# Reviewing a nanobody against archaeal RNase P component 2

A tyrosine presents its aromatic ring from a strand of archaeal RNase P component 2, in a site it shares with a glutamate, a threonine and an isoleucine. This review compares variants of a nanobody modelled against that surface.

Target sequence: MKKIKRHRYIYFEVSYVEDSLFCTHPELIQTIQKQTYKLYSKSTKELGLWVIYFDGTIGILKCYHKEKENVIKLLQSLTKIGIKTVIITTYKTSGTIQGISKKKLNYTH

Starting nanobody: QLQLVESGGGLVQAGGSMRLSCAASRNSSIIPMGWHRQAPGKQRELVAKIVDDRTLTADSVKGRFTISRDNTKNTVYLQMNSLKVEDTAVYYCAARDIDTLGRYWGQGTQVTVSS

This is the structural model for those sequences.
């Protein structure tokens, strides 16, 4: 029987000290790539790690199921993206992205 | 529905201390919680946020304000020391619902720091 690599989706939020400066999707990806190598001596490809959506505050990424805890630890280890001080909240994981939309992720006042 | 109830605001003299409390109506999930404030004529700004054991504190209040959480009471606190007149604002408790990712706000509590 052939092994099938399962994926998990991780919902996350980036919090900033200043409300006017957000990191970009490319800045986030670059930071994640550098941190993945630093922590695990691996590429993001080896974790199956892809940032599916990121609007500057709310994001969704996927990774191989078995790498879920490593990716959560990686995200929580990020204290800066570029020059911006951040905290990353991971909410929940899922085998699907169903029920999450850009409009729901941007809900505020 | 998640509800947030703030308490502890009021009038205080500069240099004084005050503690704000925010009780959440449910304890069914780990909810990132925090405090924002809005001074007259200004945009609402983050003051402090707590996620698990990690905190983020705005530079303008770092060293003076401390956020903490009591998970047994589903309550988040903001201890405000060495208060300044510029700390005068409406302080809002905020939380993120882990299931819907919607943000919830309390009604706000006025903090007024007199010189």
């Amino acid at each position: 029987m052939k092994k099938i690599k399962r994926h998990r989706y991780i919902y996350f939020e980036v919090s900033y000290v200043e409300d006017s400066l957000f990191c970009t999707h490319p800045e986030l990806i670059q930071t994640i790539q550098k941190q993945t190598y630093k922590l695990y001596s691996k590429s993001t490809k080896e974790l199956g790690l892809w940032v599916i959506y990121f609007d500057g505050t709310i994001g969704i990424l996927k990774c191989y199921h078995k790498e879920k805890e490593n990716v959560i630890k990686l995200l929580q280890s990020l204290t800066k993206i570029g020059i911006k001080t951040v905290i990353i909240t991971t909410y929940k994981t899922s085998g699907t992205i169903q029920g999450i939309s850009k409009k729901k992720l941007n809900y505020t006042h | 529905q998640l509800q947030l109830v703030e308490s502890g605001g009021g009038l205080v003299q500069a240099g004084g201390s005050m503690r704000l409390s925010c009780a959440a109506s449910r304890n069914s999930s780990i909810i990132p919680m925090g405090w924002h404030r809005q001074a007259p004529g200004k945009q609402r700004e983050l003051v402090a946020k707590i996620v698990d054991d990690r905190t983020l504190t705005a530079d303008s209040v770092k060293g003076r304000f401390t956020i903490s959480r009591d998970n047994t009471k589903n309550t988040v606190y903001l201890q405000m020391n060495s208060l300044k007149v510029e700390d005068t604002a409406v302080y809002y408790c905020a939380a993120r619902d882990i299931d819907t990712l919607g943000r919830y706000w309390g009604q706000g509590t006025q903090v007024t720091v007199s010189s």

Every structure and binding outcome here is a computer model's prediction about the interface, not a measurement. Numbering is sequential along each chain and follows no antibody scheme.

At the start, binder Arg96, Ile98 and Leu101 in CDR3 gather around that tyrosine, target Tyr91. Binder Lys49, Arg96 and Arg103 form salt bridges with target Glu13. In CDR2, binder Arg54 and Leu56 lie against target Ile87, while CDR1's Pro32 rests on target Thr89. Swaps are always in the binder, and each mutant is built on and compared with the working design, the best so far.

## 1. Positions 51 and 101

With serine in place of Val51 and isoleucine in place of Leu101, the nanobody is predicted to bind about as tightly as the starting design. In CDR2, Ser51 makes a hydrogen bond to target Thr89, which valine only grazes. In CDR3, Ile101 keeps contact with target Tyr11 and Tyr91 but loses target Leu105. A gain and a loss may cancel, or neither may matter much. Neither swap is kept.

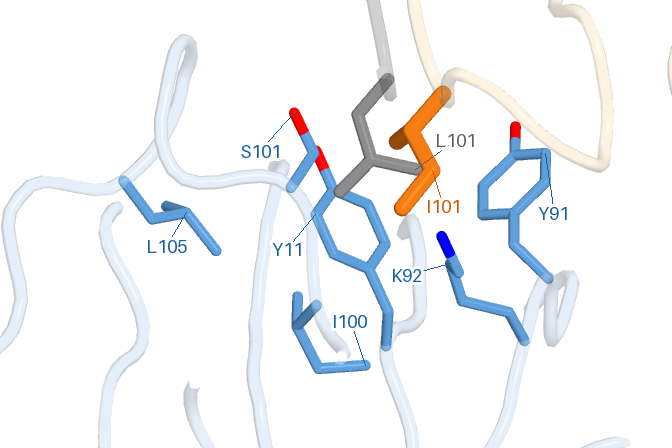
Isoleucine (orange) in place of Leu101 (gray), with target residues including Tyr11, Tyr91 and Leu105 in blue. Here and below, any dashes link polar atoms that lie close in one sampled model; the text counts only contacts that most of the models share.

## 2. Positions 96 and 102

Predicted affinity for the mutant with tryptophan in place of Arg96 and tyrosine in place of Gly102 goes down. Arg96 pairs with target Glu13 and hydrogen-bonds to target Tyr91, while Gly102 has no steady partner. The mutant cannot be placed reliably, so its contacts are unknown. Lost polar contacts or added bulk in CDR3 could be responsible, and the starting design stays.

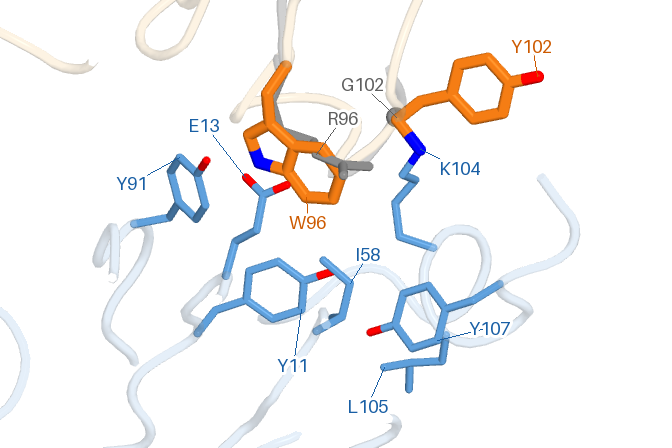
Tryptophan in place of Arg96 and tyrosine in place of Gly102, with target Tyr11, Glu13 and Tyr91.

## 3. Position 103

Tyrosine in place of Arg103 helps predicted binding. This CDR3 position gives up its salt bridge to target Glu13, and the tyrosine finds no steady contact. Meanwhile, binder Arg96 settles against Glu13 and loses its hydrogen bond to target Tyr91. The contacts do not readily explain the gain, though with binder Lys49 and Arg96 already at the glutamate, another positive charge may be surplus. This mutant becomes the working design.

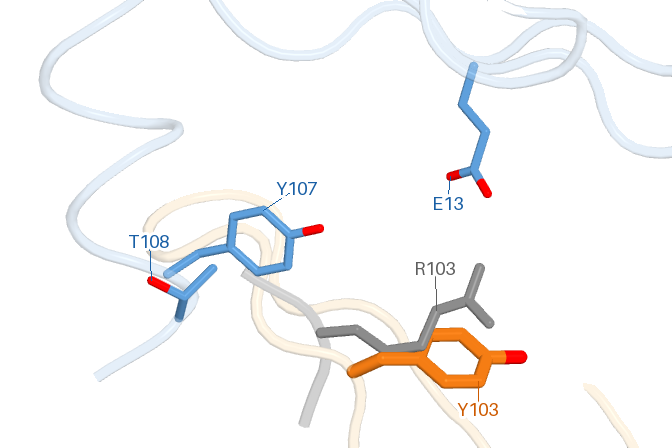
Tyrosine in place of Arg103, with target Glu13, Tyr107 and Thr108.

## 4. Positions 56 and 99

Asparagine in place of Leu56 and threonine in place of Asp99 give a far looser predicted binder than the working design. Leu56 in CDR2 nestles among target Ser15, Tyr16, Val17 and Ile87, whereas Asp99 in CDR3 makes no lasting contact. The new arrangement is uncertain. A polar amide plausibly suits that partly hydrophobic patch poorly, but the swaps are not separated. Both are dropped.

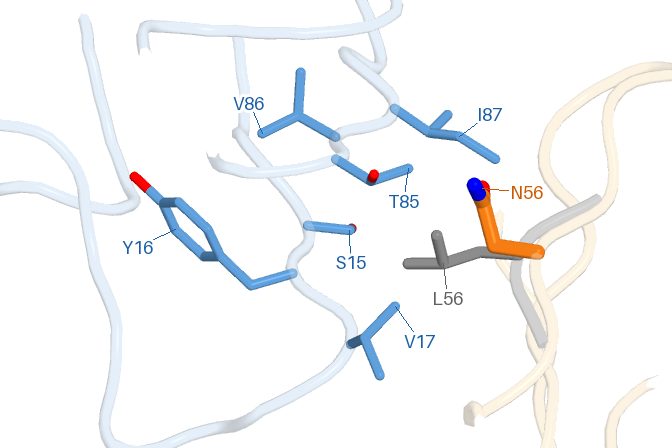
Asparagine in place of Leu56, overlaid on the earlier design's pose with target Ser15, Tyr16, Val17 and Ile87.

## 5. Position 32

Computed affinity for the mutant with alanine in place of Pro32 falls steeply. The proline in CDR1 lies against target Thr89 and Tyr91, and without it the model finds no dependable docking. Alanine offers less surface and leaves the backbone freer, so the loss may reflect packing, loop shape or both. The working design keeps Pro32.

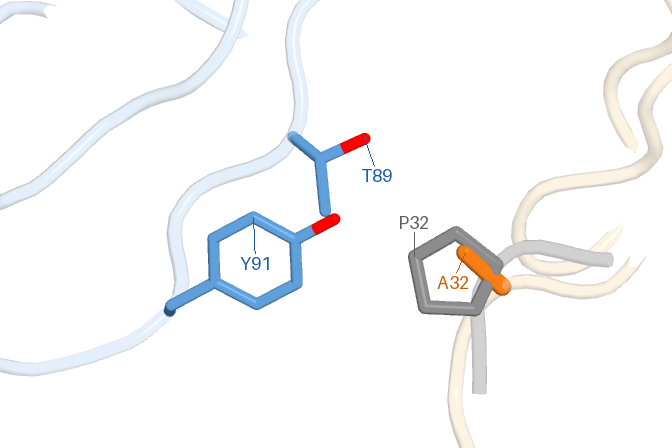
Alanine in place of Pro32, with target Thr89 and Tyr91.

## 6. Positions 96 and 98

Serine in place of Arg96, together with asparagine in place of Ile98, badly hurts predicted binding. Both original CDR3 residues lean on target Tyr91, and the arginine also pairs with target Glu13. No trustworthy structure emerges for the mutant. Serine is probably too short to span these partners, although the asparagine may share the blame. Neither swap goes forward.

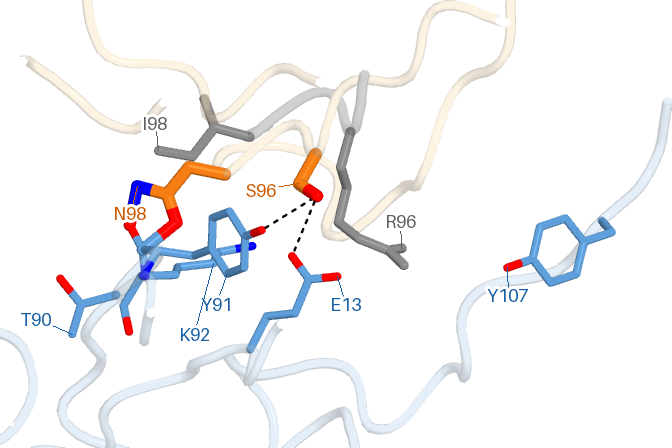
Serine in place of Arg96 and asparagine in place of Ile98, with target Glu13, Tyr91 and Lys92.

## 7. Positions 32 and 100

With phenylalanine in place of Pro32 and tryptophan in place of Thr100, the nanobody is expected to bind far more loosely than the working design. Pro32 fits against target Thr89 and Tyr91, while Thr100 in CDR3 only brushes target Lys103. Either large ring could crowd the interface or reshape its loop, but the mutant's placement is too uncertain to tell. Both swaps are set aside.

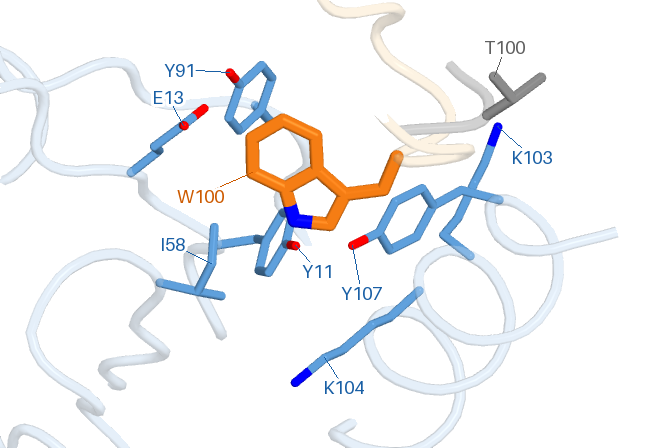
Tryptophan in place of Thr100, overlaid on the earlier design's pose with target Tyr11, Lys103 and Lys104.

## 8. Positions 56 and 101

Predicted affinity with tyrosine in place of Leu56 and threonine in place of Leu101 drops sharply. Leu56 covers the patch around target Tyr16 and Ile87, and Leu101 meets target Tyr11 and Tyr91. The model cannot settle on a complex. Tyrosine may be too large for the first patch, or threonine too small and polar for the second. Both leucines stay.

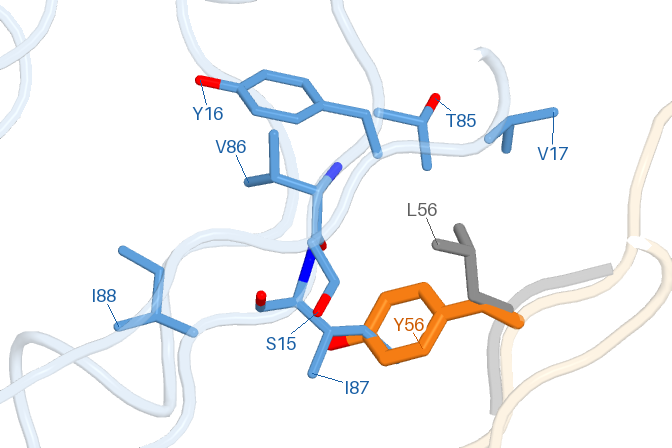
Tyrosine in place of Leu56, overlaid on the earlier design's pose with target Tyr16, Val17 and Ile87.

## 9. Positions 32 and 102

The pairing of serine in place of Pro32 with proline in place of Gly102 hurts modelled binding. Pro32 contacts target Thr89 and Tyr91, Gly102 has no regular partner, and their replacements cannot be located with confidence. Freeing CDR1 while stiffening CDR3 could disturb either loop. The working design is unchanged.

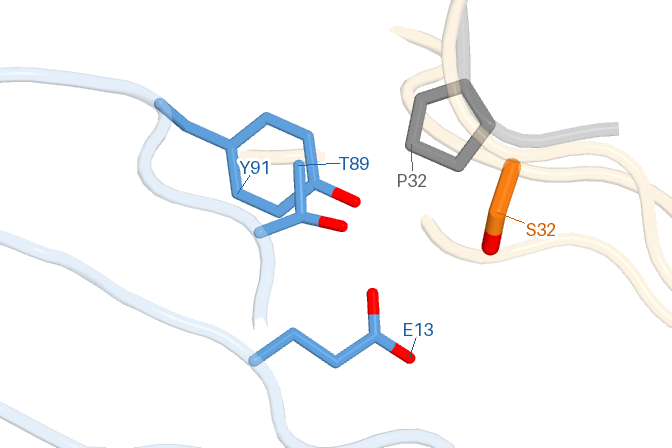
Serine in place of Pro32, with target Glu13, Thr89 and Tyr91.

## 10. Positions 51 and 98

Alanine in place of Val51 and aspartate in place of Ile98 yield a tighter predicted binder than the working design. Ala51 only skims target Ile87 and Thr89, where valine sits snugly. Asp98 trades isoleucine's packing against target Tyr91 for light contact with that ring and target Lys92. Thinner packing does not explain the gain, though attraction between the aspartate and the lysine might contribute. Both swaps are carried forward, with the credit unresolved.

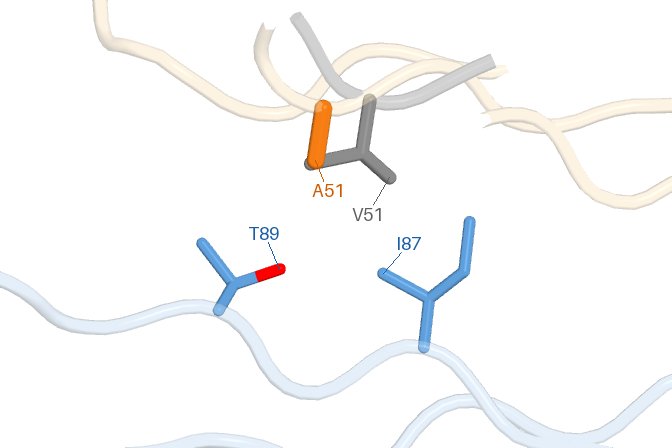
Alanine in place of Val51, with target Ile87 and Thr89.

## 11. Positions 32 and 96

Predicted affinity for the mutant with threonine in place of Pro32 and histidine in place of Arg96 goes up. Thr32 exchanges proline's packing for a hydrogen bond to target Tyr91. His96 gives up the salt bridge, but lies against target Tyr11, Glu13 and Tyr91 and hydrogen-bonds to Glu13 and Tyr91.

Nearby, binder Ile31 now meets target Thr89 and Tyr91, and binder Asp98 hydrogen-bonds to the backbone of target Lys92. The compact polar side chains seem to let both loops close around the tyrosine. Both swaps join the working design.

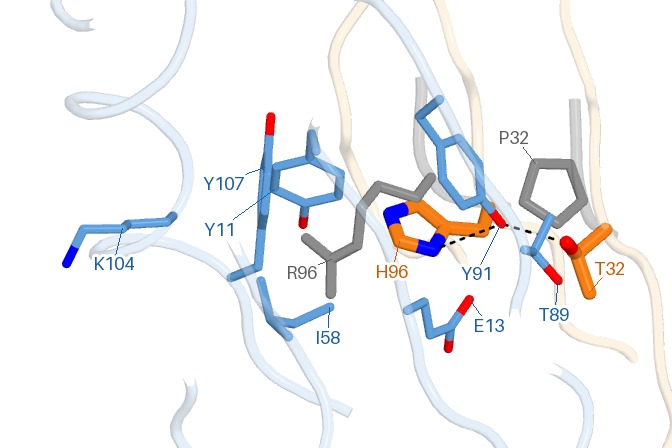
Histidine in place of Arg96 and threonine in place of Pro32, with target Tyr11, Glu13, Thr89 and Tyr91.

## 12. Positions 51 and 98

Tyrosine in place of Ala51, with glycine in place of Asp98, greatly weakens predicted binding. Ala51 just reaches target Thr89, while Asp98 rests against target Tyr91 and Lys92 and bonds to the latter's backbone. The mutant has no reliable placement. There may be no room for a ring at 51, and glycine removes the side chain at 98 and may loosen CDR3. Neither is kept.

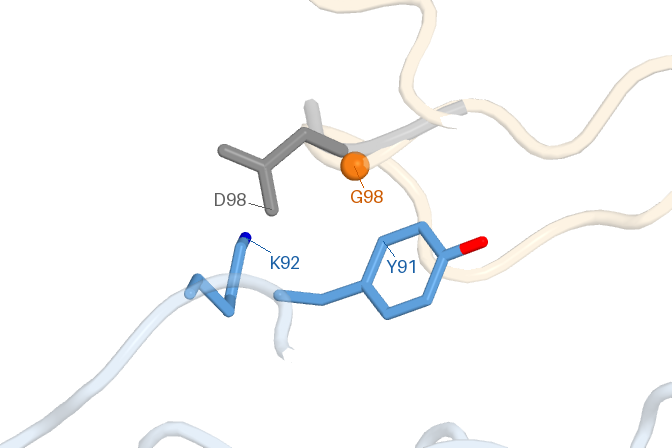
Glycine in place of Asp98, overlaid on the earlier design's pose with target Tyr91 and Lys92.

## 13. Positions 31 and 103

With proline in place of Ile31 and arginine in place of Tyr103, the modelled binder is looser than the working design. Pro31 in CDR1 keeps contact with target Tyr91 but loses target Thr89. Arg103 restores the salt bridge to target Glu13, which tyrosine only grazes, and binder Asp59 gains contact with target Val17. The result agrees with mutant 3 in suggesting that this salt bridge brings no net benefit, although proline may also cost something. Both swaps are dropped.

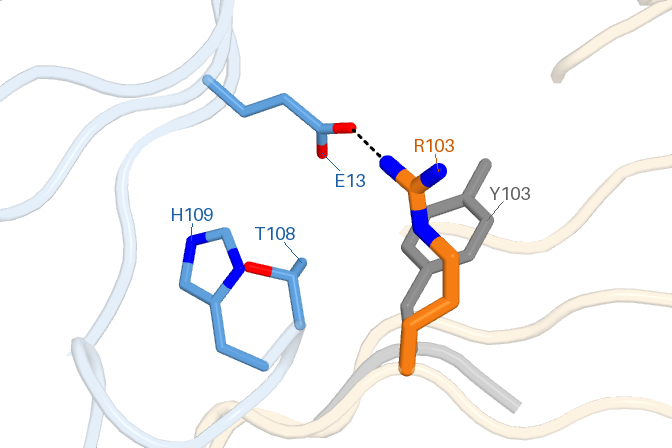
Arginine in place of Tyr103, with target Glu13, Thr108 and His109.

## 14. Positions 56 and 96

Computed affinity with valine in place of Leu56 and glutamate in place of His96 falls a long way. Leu56 reaches target Ser15, Tyr16 and Ile87, and His96 bonds to target Glu13 and Tyr91. The new contacts are unresolved. Glutamate would probably be repelled by Glu13, and valine may fall short of leucine's patch. The working design stands.

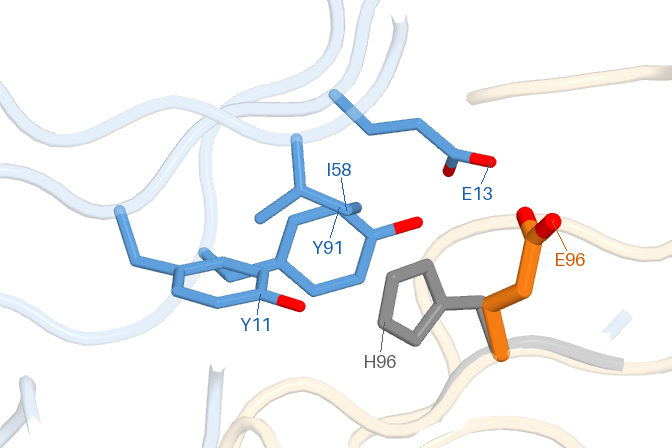
Glutamate in place of His96, overlaid on the earlier design's pose with target Tyr11, Glu13 and Tyr91.

## 15. Position 96

Arginine in place of His96, evaluated alone, hurts predicted binding. Arginine still lies against target Glu13 and Tyr91 and regains its salt bridge, but lacks histidine's hydrogen bond to Tyr91 and its contact with target Tyr11. This isolates one swap from mutant 11 and suggests that fit counts for more here than a full positive charge. His96 stays.

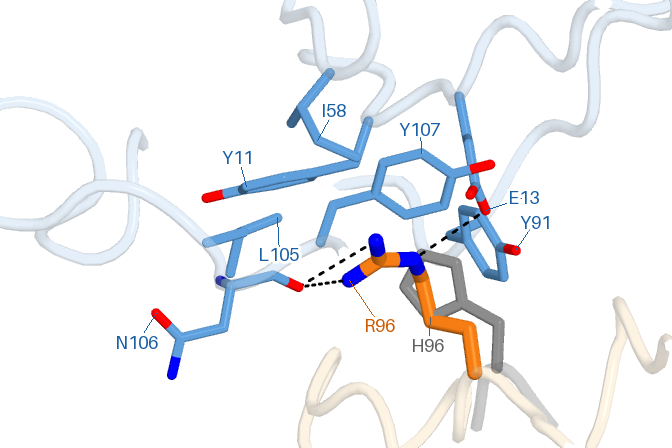
Arginine in place of His96, with target Tyr11, Glu13 and Tyr91.

## 16. Position 32

Alanine in place of Thr32 makes a far looser predicted binder than the working design. It removes the hydroxyl that can hydrogen-bond to target Tyr91, and the complex is no longer modelled with confidence. Alanine also fares badly against proline, which has no hydroxyl, so lost bulk or loop shape may matter as much as the bond. Thr32 is retained.

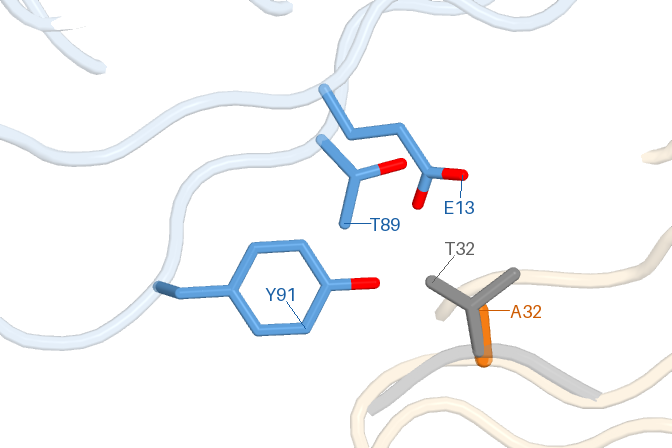
Alanine in place of Thr32, overlaid on the earlier design's pose with target Glu13, Thr89 and Tyr91.

## 17. Positions 31 and 32

Predicted affinity with proline in place of Ile31 and alanine in place of Thr32 stays about the same. Pro31 sits against target Tyr91, and Ala32 takes over the contact with target Thr89. The hydrogen bond from position 32 disappears, as do those from binder His96 to target Glu13 and Tyr91.

Set beside mutant 16, this shows a neighbouring proline compensating for the alanine, perhaps by holding CDR1 in a suitable shape. The working design keeps Ile31 and Thr32.

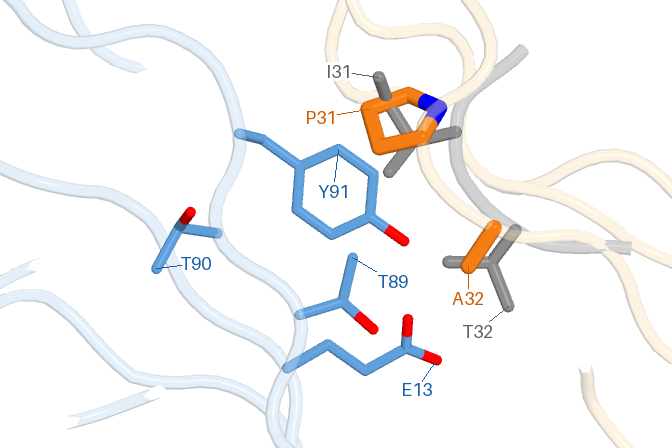
Proline in place of Ile31 and alanine in place of Thr32, with target Thr89, Thr90 and Tyr91.

## 18. Positions 31 and 102

Glutamine in place of Ile31, combined with arginine in place of Gly102, helps predicted binding. Gln31 preserves the packing against target Thr89 and Tyr91 and adds a hydrogen bond to the backbone of target Thr90. Binder Thr32 gains packing against Tyr91, while binder His96 loses its contacts with target Tyr11 and Glu13.

Where Gly102 only brushes target Tyr107, Arg102 comes near target Lys103, a seemingly unfavorable meeting of like charges. Glutamine thus offers the easier explanation, but neither swap is tested alone. Both are carried forward.

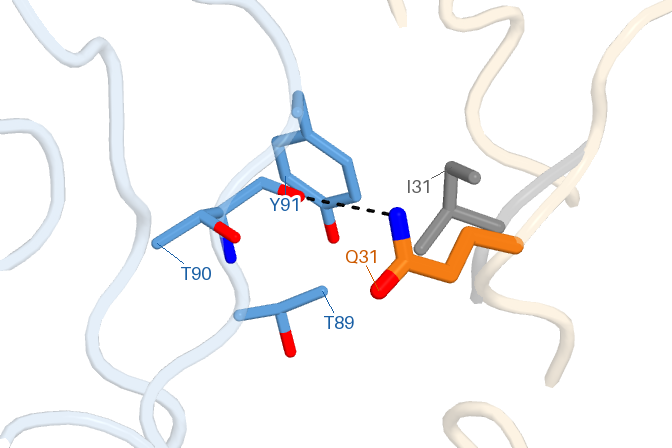
Glutamine in place of Ile31, with target Thr89, Thr90 and Tyr91.

## 19. Positions 56 and 101

With tyrosine in place of Leu56 and aspartate in place of Leu101, the nanobody is predicted to bind far more loosely than the working design. Leu56 contacts target Ser15, Tyr16 and Ile87, and Leu101 lies against target Tyr11 and Lys92. No credible docking emerges. As in mutant 8, excess bulk at 56, lost hydrophobic surface at 101 or both could be the cause. Neither swap is kept.

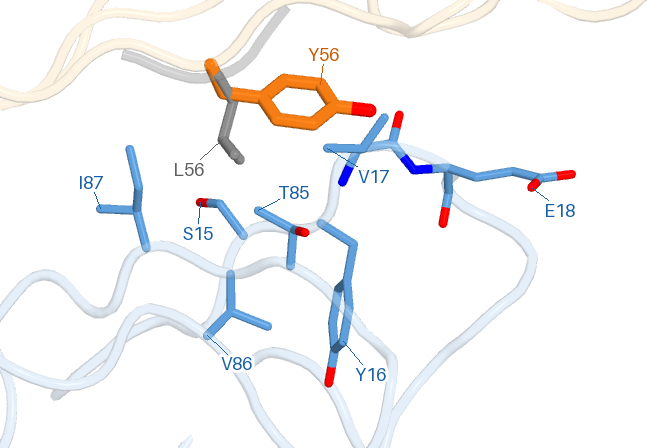
Tyrosine in place of Leu56, overlaid on the earlier design's pose with target Ser15, Tyr16 and Ile87.

## The resulting design

Mutant 18 is the best overall, with far better predicted binding than the start and a confidently modelled interface. It carries the new residues Gln31, Thr32, Ala51, His96, Asp98, Arg102 and Tyr103.

Final nanobody: QLQLVESGGGLVQAGGSMRLSCAASRNSSIQTMGWHRQAPGKQRELVAKIADDRTLTADSVKGRFTISRDNTKNTVYLQMNSLKVEDTAVYYCAAHDDDTLRYYWGQGTQVTVSS

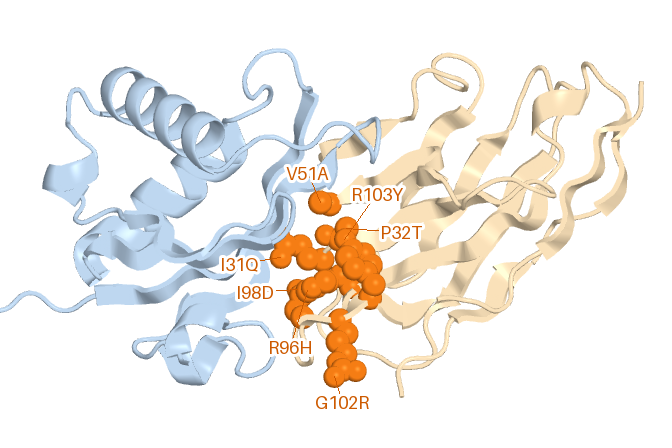
The whole final complex, with the target pale blue, the binder pale orange and side chains that differ from the start as orange spheres.

## What this target wants from a binder

The predictions favor surrounding target Tyr91 with side chains that combine close packing with polar groups: binder Gln31, Thr32, His96 and Asp98. Gln31 also reaches the target backbone, and Thr32 hydrogen-bonds to the tyrosine. Single swaps support threonine over alanine at 32 and histidine over arginine at 96, whereas Gln31, Ala51, Asp98 and Arg102 are supported only as parts of pairs.

At target Glu13, more salt bridges do not mean better predicted binding. The favored arrangement keeps the one from binder Lys49 and puts tyrosine at 103, which in the final model lies against the glutamate and hydrogen-bonds to it.

Medium-sized hydrophobic side chains appear to suit the flanks: binder Leu56 by target Tyr16 and Ile87, and leucine, or possibly isoleucine, at 101 by target Tyr11. Binder Arg54 adds a hydrogen bond to the backbone of target Ile88, though it and Lys49 are never varied.

The predictions argue against replacing Leu56, since every such mutant fares far worse, albeit always with a second swap. They also disfavor alanine at 32 without proline at 31. On the weaker evidence of paired swaps, avoid large rings at 32 or 51, polar residues at 101, and serine, glutamate or tryptophan at 96.